# Fitting a minibinder to the helices and loops of a TPR protein

The surface that this binder covered was largely hydrophobic: helices lined with alanine, isoleucine and leucine, an adjoining loop with an accessible backbone, and a few charged side chains. It belonged to a MalT-like TPR region domain-containing protein from Mucilaginibacter sp. PPCGB 2223.

Target sequence: MFFALSADAQWWKKKTVVRLPLLESAKRLSFNFNKTQKTAVTIISDNVKFELSQFGYEIAEAAIMKSLYHTLRFHMYSESIDNFNILIGLYMGQQRYSEAKWYFLQINNLARQKGDDTNIIASLVGLGMVKSEIGDFAQAKDDLNAAVDFAAGRGRLNDVGEIRKKLAIVEHKRSLNIKSDIKYAELLPEDKKN

Starting minibinder, 85 residues: MTKEEIIAAGEAALETDDLDILRRFMRGVLEAAAKAEFTSKPFRGMSVISLILLAADDDDIIAKYLNHPDNRDQIERAIASMRSE

Structure prediction before any mutation:
Amino acid sequence: MFFALSADAQWWKKKTVVRLPLLESAKRLSFNFNKTQKTAVTIISDNVKFELSQFGYEIAEAAIMKSLYHTLRFHMYSESIDNFNILIGLYMGQQRYSEAKWYFLQINNLARQKGDDTNIIASLVGLGMVKSEIGDFAQAKDDLNAAVDFAAGRGRLNDVGEIRKKLAIVEHKRSLNIKSDIKYAELLPEDKKN
Amino acid sequence: MTKEEIIAAGEAALETDDLDILRRFMRGVLEAAAKAEFTSKPFRGMSVISLILLAADDDDIIAKYLNHPDNRDQIERAIASMRSE
């Protein structure tokens, strides 16, 4: 079971000063991003390339983790999904793919509990794309195919089309990193280990 | 805010260490991002951290950001990239 204690343990390990300044009133523990702010959320969520200092990442992660702990504790679904996606983007920006995968799994689990087809599909696609970034192309294709099957089963044909574009990207990346099996038998010197 | 006003606010924030001027810069960055006016990696990074710092709305956190040399460099690189776009 996911425990609040694990978040507290991370909090403890990060710093001796664990208080963010404007406690309490609770309203500041839950980010509700306005229209202007949603463009930056889109940059993060779509893994658009951006540059941020290491200390900037640390500040950002700490603020979002505190909000996430609160929104999970109080069952604020939409806000928790937003917090997860921001954390995923921060981890992806640092190439911390294992952490990003973990949070995509948490979104998938929570979205299935809520029957939220959009986030079920989005989290499966995210899992596939992050596995593609680390070179696990077979697993990436499995996740994207699961997303296609789920979307098709729900009649979401636009989503099927978009997911198939991502499958093509993953397959293209795979072809750039893997030599033809025909060349295996010839033992060609070009060899790459991926 | 215009491109020139955003840049001036960022430069003034670095020169004065005034957190209200930095907030004005950060709001201008988010407005420009919403209009897709700039697309460089330094600008996008500035918009990401601006989002989070304005949402937290905490003088101690924003001051810690501004006081660190790497983050001051972030502001300068965002400004330079806006000038070149």

At the start, the binder's third helix made most of the contacts, laying Val48, Ile49, Leu51 and Ile52 against the target, while its Lys41 and Arg44 met the target loop running from Val48 to Ser53. In each trial, a script made one mutation in the working design, meaning the best design so far. All structures and outcomes here were computed rather than measured, so even plausible effects on binding remain predictions.

## The middle of helix 3

The first trial put alanine in place of the binder's Ile52, and the modelled interface improved. Isoleucine had rested against target Ala60, Ile64, Ile86 and Leu90, of which alanine reached only the first two. Its neighbours, however, found new partners: binder Leu51 met target Ile44, binder Ala56 met target Ala63, and binder Ala55 exchanged target Phe31 for Phe33. The smaller side chain may have let the whole helix settle more comfortably. Ala52 became part of the working design.

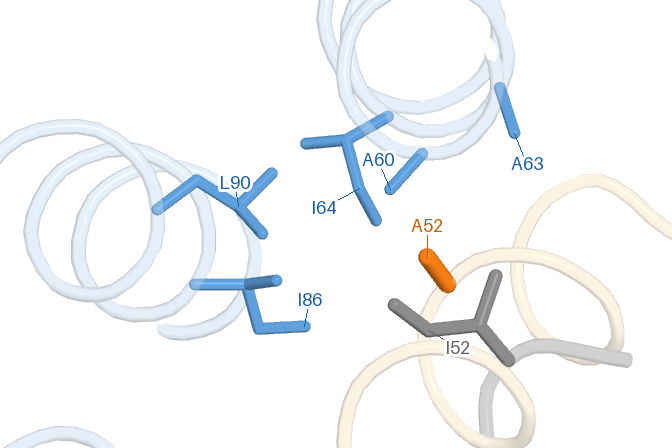
Alanine in place of Ile52 near target Ala60, Ile64, Ile86 and Leu90, with the old side chain gray, the new one orange and target residues blue. The close-ups each come from a single predicted structure, whose polar contacts are dashed; the text follows the consensus of the predictions, so the two can differ.

With methionine in place of the binder's Ile49, a turn earlier, the modelled interface stayed about the same. Methionine preserved the contacts with target Leu52 and Ala60 and added Gly56, while binder Asp70 came against target Ser53. The added contacts brought no clear benefit, and the working design kept isoleucine.

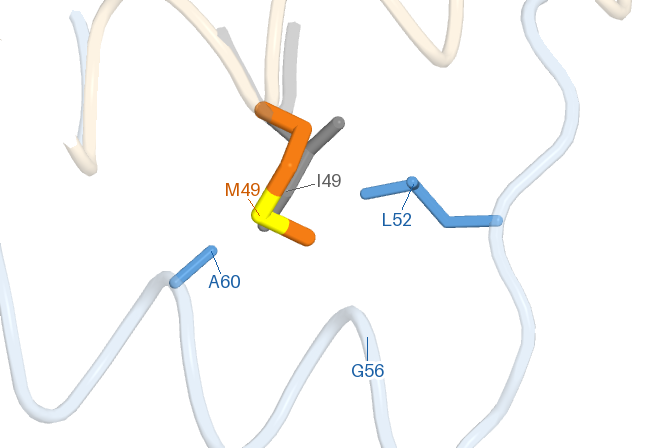
Methionine in place of Ile49, beside target Leu52, Gly56 and Ala60.

## An outlying loop and the first half of helix 3

Glycine in place of Asp17, in a binder loop, left the modelled interface essentially unchanged. Neither residue had a lasting contact with the target, which probably explains why losing a charge and adding flexibility mattered so little. The mutation was dropped.

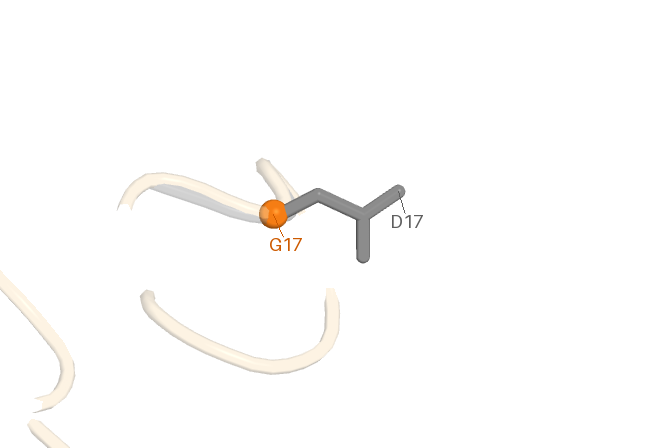
Glycine in place of Asp17, with no target residue near enough to be drawn.

The next trial placed tyrosine at the binder's Arg44, and the modelled interface held level. Both side chains lay against Val48 and Phe50 of the target loop. An aromatic ring could apparently do the same packing job as the long stem of arginine, and Arg44 stayed.

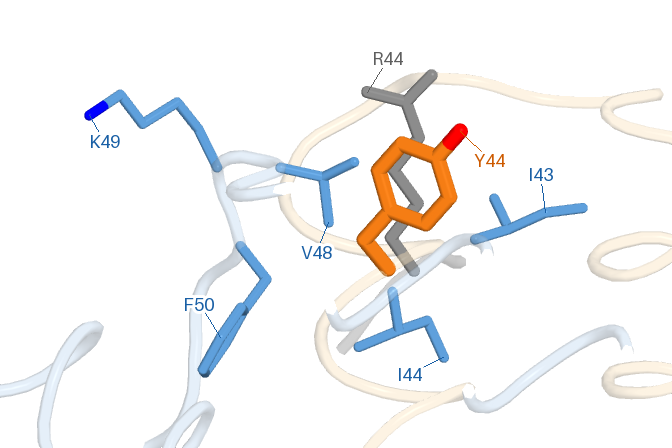
Tyrosine in place of Arg44, near target Ile43, Ile44, Val48, Lys49 and Phe50.

Valine in place of the binder's Ser47 improved the modelled interface. Serine had made no consistent contact, and valine only grazed target Ala40, so contacts alone explain little. Valine may have extended the hydrophobic face of helix 3 at a spot where a hydroxyl group had little to offer. The working design now carried both Val47 and Ala52.

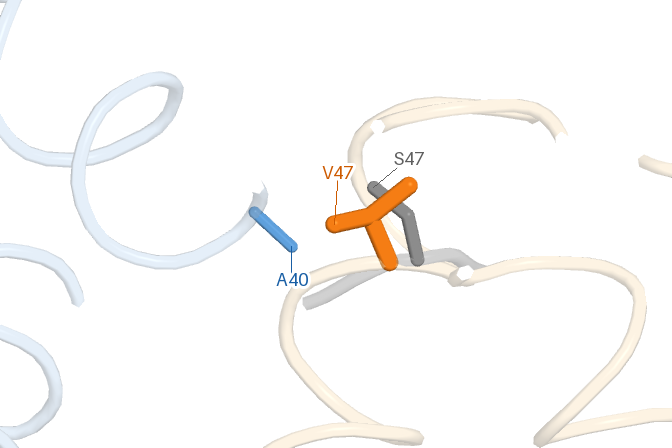
Valine in place of Ser47, next to target Ala40.

## Along the length of helix 3

When arginine took the place of the binder's Leu51, the modelled interface deteriorated. Leucine had nestled among target Gln37, Ala40, Val41, Ile44 and Ile86, whereas arginine retained only Ile86. The binder shifted on the target, and its Ala34, Val48 and Ala55 parted from target Thr39, Ile44 and Phe33, respectively. Burying a charge among mostly nonpolar groups is costly, which probably drove the rearrangement. Leucine was retained.

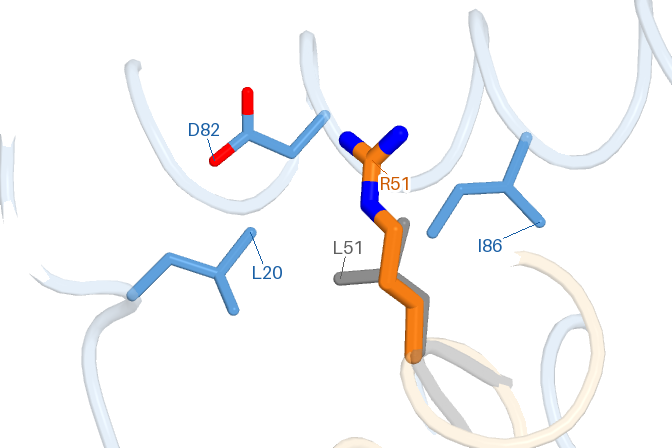
Arginine in place of Leu51, with the old binder laid onto the new pose and target Leu20, Asp82 and Ile86 drawn.

Glutamate in place of the binder's Lys41 reversed a charge at the start of the helix, with no real effect on the modelled interface. Packing against target Lys49 and Phe50 survived, as did the hydrogen bond between the backbone at this position and that of target Glu51. Binder residues 41 and 42 did stop packing against Glu51. A backbone bond needs no particular side chain, which may explain the tolerance. The working design kept lysine.

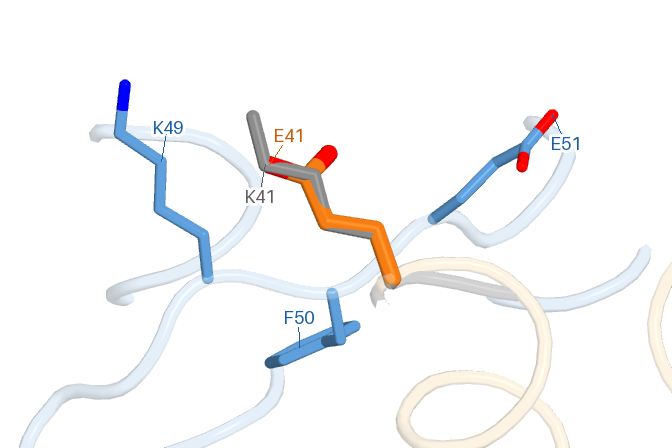
Glutamate in place of Lys41, alongside target Lys49, Phe50 and Glu51.

At the other end of the helix, leucine in place of the binder's Ala56 made the modelled interface deteriorate sharply. Leucine still touched target Ala63 and also reached Leu29. Elsewhere, though, binder Leu51 lost target Ile44, and in helix 4 binder Ile61 and Lys64 lost target Ala63 and Ile59. The larger side chain seems to have acted as a wedge where a methyl group had allowed a close approach, and it was rejected.

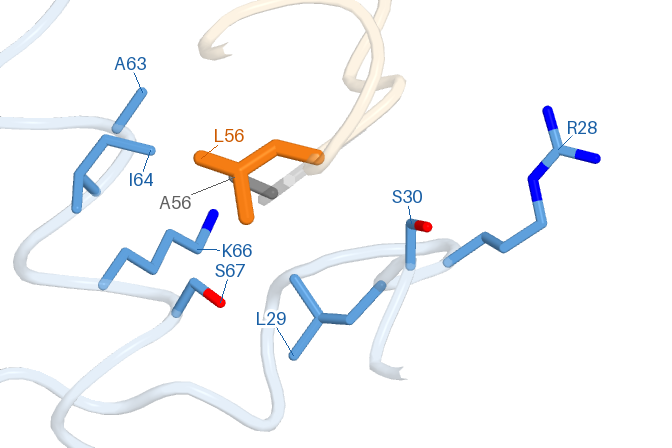
Leucine in place of Ala56, among target residues including Leu29, Ser30, Ala63, Lys66 and Ser67.

Tryptophan in place of the binder's Lys41 neither improved nor worsened the modelled interface appreciably. Like lysine, it lay along target Lys49, Phe50 and Glu51 and made the backbone hydrogen bond to Glu51. There appeared to be room for a large ring here but no reward for one, so lysine remained.

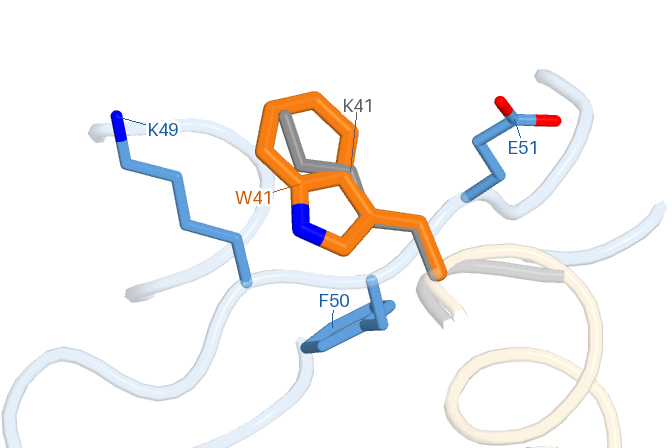
Tryptophan in place of Lys41 by target Lys49, Phe50 and Glu51, with the old binder superimposed on the new pose.

Next door, arginine in place of the binder's Pro42 left the modelled interface much as it was. Proline had leaned on target Glu51; arginine formed a salt bridge with it, while binder Lys41 lost its packing against that residue. Salt bridges near a surface compete with water, so the net gain may have been negligible. The mutation was not carried forward.

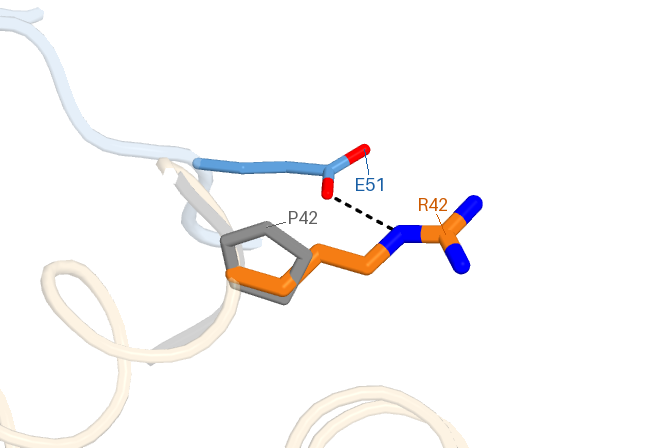
Arginine in place of Pro42, with target Glu51.

## Helix 2 and the neighbouring core

Tyrosine in place of Leu30, on the binder's second helix, caused a large deterioration in the modelled interface. Leucine had only brushed target Thr36, Gln37 and Ala40. Tyrosine pressed against target Phe31 and Thr36, but binder Ala34, Val48 and Leu51 lost their contacts with target Thr39, Leu90 and Val41, respectively. The ring probably won its own contacts at the expense of the surrounding fit. Leu30 stayed.

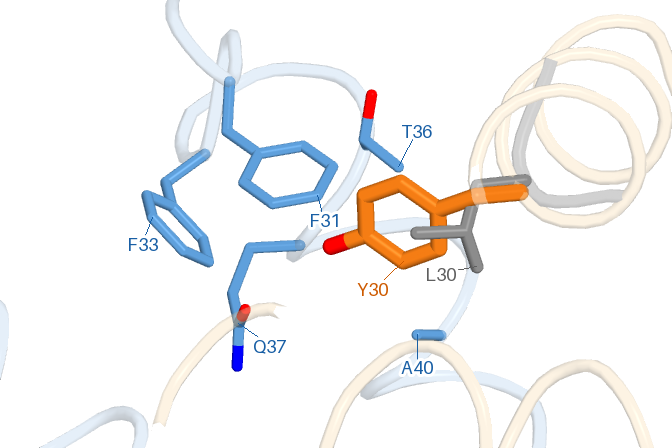
Tyrosine in place of Leu30 near target Phe31, Phe33, Thr36, Gln37 and Ala40, with the old binder overlaid on the new pose.

With tyrosine in place of the binder's Ala52, the modelled interface deteriorated severely. Alanine had sat against target Ala60 and Ile64, but the tyrosine variant could not be placed on the target with any confidence, so its contacts are unknown. Alanine had now outperformed both isoleucine and tyrosine, suggesting that space here was tight, and it remained in the working design.

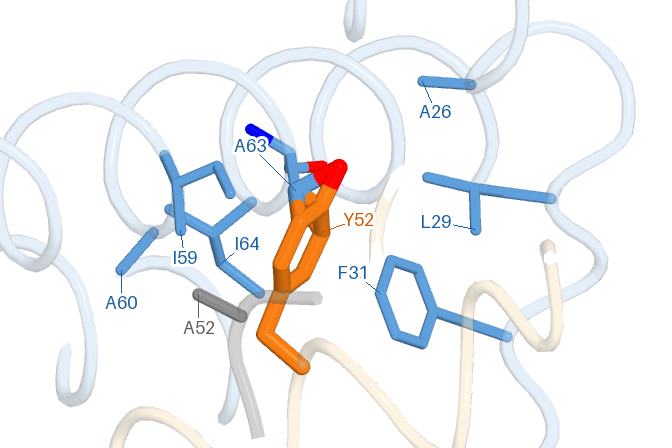
Tyrosine in place of Ala52, drawn with target residues including Phe31, Ile59, Ala60, Ala63 and Ile64.

Back on helix 2, aspartate in place of the binder's Ala34 made little difference to the modelled interface. Aspartate kept the contact with target Thr39 and added a hydrogen bond to it. Meanwhile binder Leu51 gained target Phe33, and binder Val48 lost target Leu90. The new bond may only have repaid the cost of drawing a carboxylate out of water. Alanine was kept.

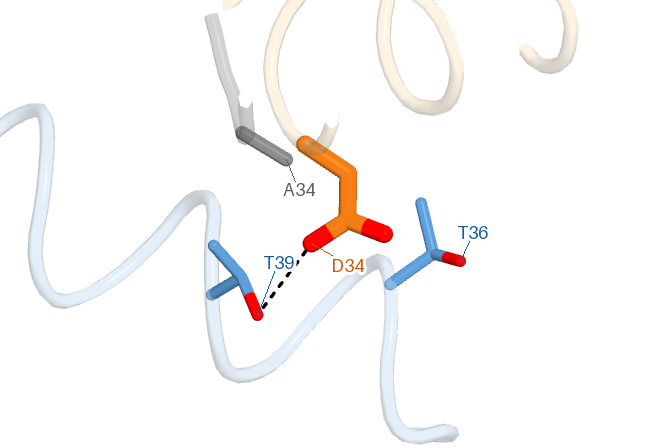
Aspartate in place of Ala34, close to target Thr36 and Thr39.

## Around the rim

The trial of arginine in place of the binder's Lys41 left the modelled interface on a par with the working design. The packing against target Lys49, Phe50 and Glu51 and the backbone hydrogen bond all persisted. Lysine, glutamate, tryptophan and arginine had now performed alike, pointing to the backbone as this position's main contribution. Lysine again stayed.

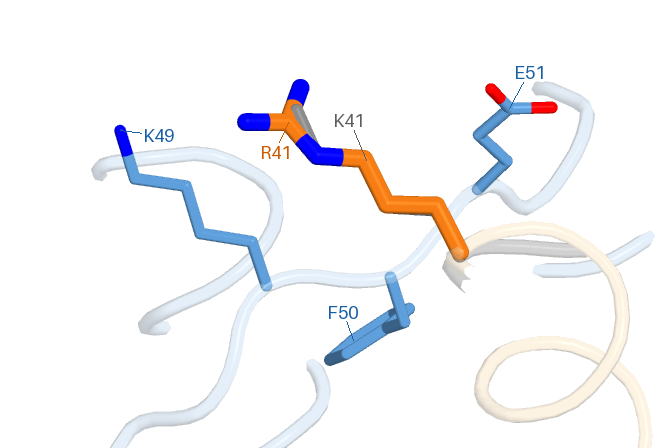
Arginine in place of Lys41, beside target Lys49, Phe50 and Glu51.

Asparagine in place of Asp58, in the binder loop after helix 3, made the modelled interface deteriorate greatly. Aspartate had formed a salt bridge with target Lys66, which asparagine scarcely touched. Binder Leu30 gained a contact with target Gln37, but binder Pro42 and Leu51 lost theirs with target Glu51 and Ile44. Since aspartate and asparagine are almost the same size, the negative charge was probably what secured this end of the helix. Asp58 was retained.

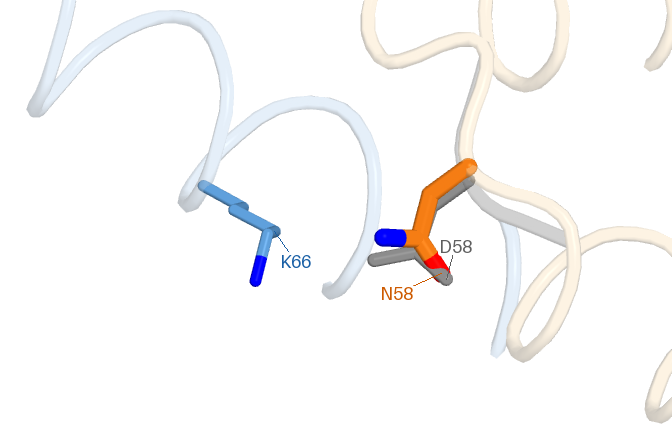
Asparagine in place of Asp58, with target Lys66.

In a later binder loop, asparagine in place of His68 kept the modelled interface roughly steady. Either residue could rest on target Phe55, although binder Lys41 and Pro42 no longer packed against target Glu51 in the variant. The histidine ring seemed dispensable, but replacing it offered no advantage and the working design was unchanged.

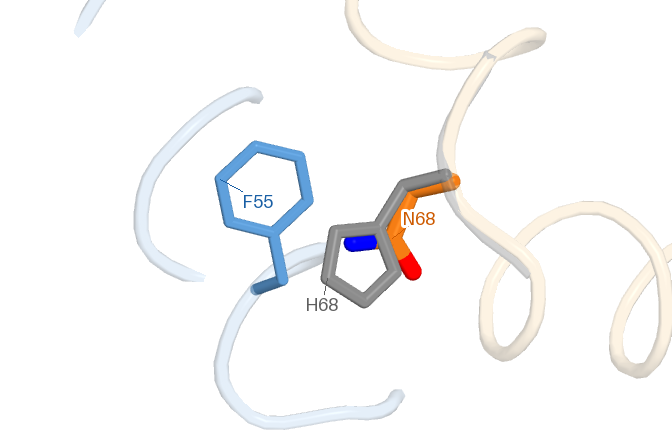
Asparagine in place of His68, next to target Phe55.

Phenylalanine in place of the binder's Arg44 produced no clear change in the modelled interface. It covered target Val48 and Phe50, just as arginine and tyrosine had. Nonpolar contact thus appeared to count for more than charge at this position, and the mutation was set aside.

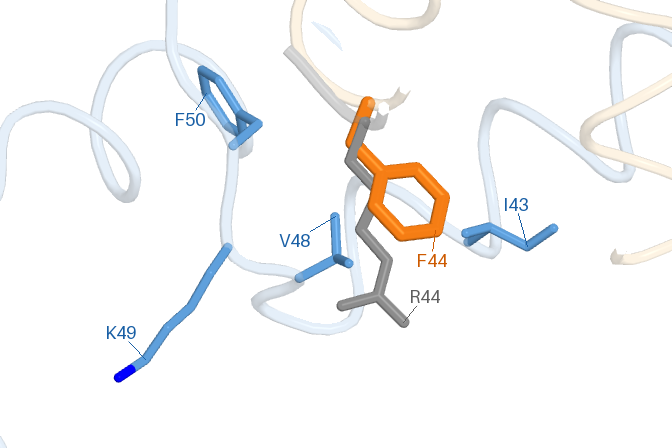
Phenylalanine in place of Arg44, near target Ile43, Val48, Lys49 and Phe50.

With tyrosine in place of Glu31 on the binder's second helix, the modelled interface deteriorated. Both residues merely skimmed target Thr36, and no other contact changed, so the contacts do not explain the result. Glutamate stayed.

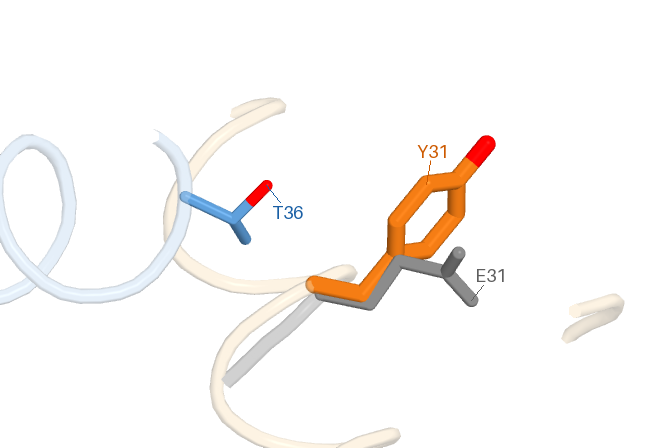
Tyrosine in place of Glu31, by target Thr36.

## The whole interface

The best design overall carried two mutations, alanine in place of Ile52 and valine in place of Ser47, and its modelled interface was greatly improved over the start and confidently predicted.

Final sequence: MTKEEIIAAGEAALETDDLDILRRFMRGVLEAAAKAEFTSKPFRGMVVISLALLAADDDDIIAKYLNHPDNRDQIERAIASMRSE

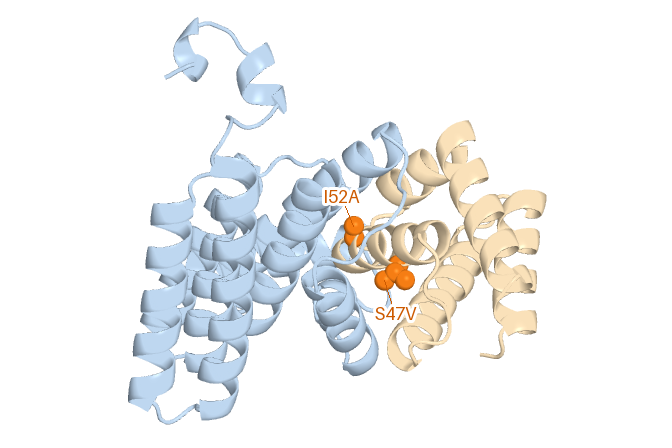
The whole final complex, with the target pale blue, the binder pale orange and the side chains that differ from the start as orange spheres.

Against this target, the predictions favored a closely fitted hydrophobic helix. Binder Val48, Ile49 and Leu51 formed its core, with Leu51 reaching across target Gln37, Ala40, Val41, Ile44 and Ile86, and valine was preferred to serine at neighbouring position 47. At binder positions 52 and 56, facing target Ala60, Ala63 and Ile64, alanine did better than every larger residue tried.

Around that core, the predictions favored a negative charge at binder position 58, opposite target Lys66. Along the target loop, binder position 41 kept its backbone hydrogen bond to Glu51 with every side chain tested, and position 44 accepted arginine or an aromatic ring. The changes they disfavored were arginine at binder position 51, added bulk at 52 or 56, tyrosine at 30 or 31, and loss of the charge at 58.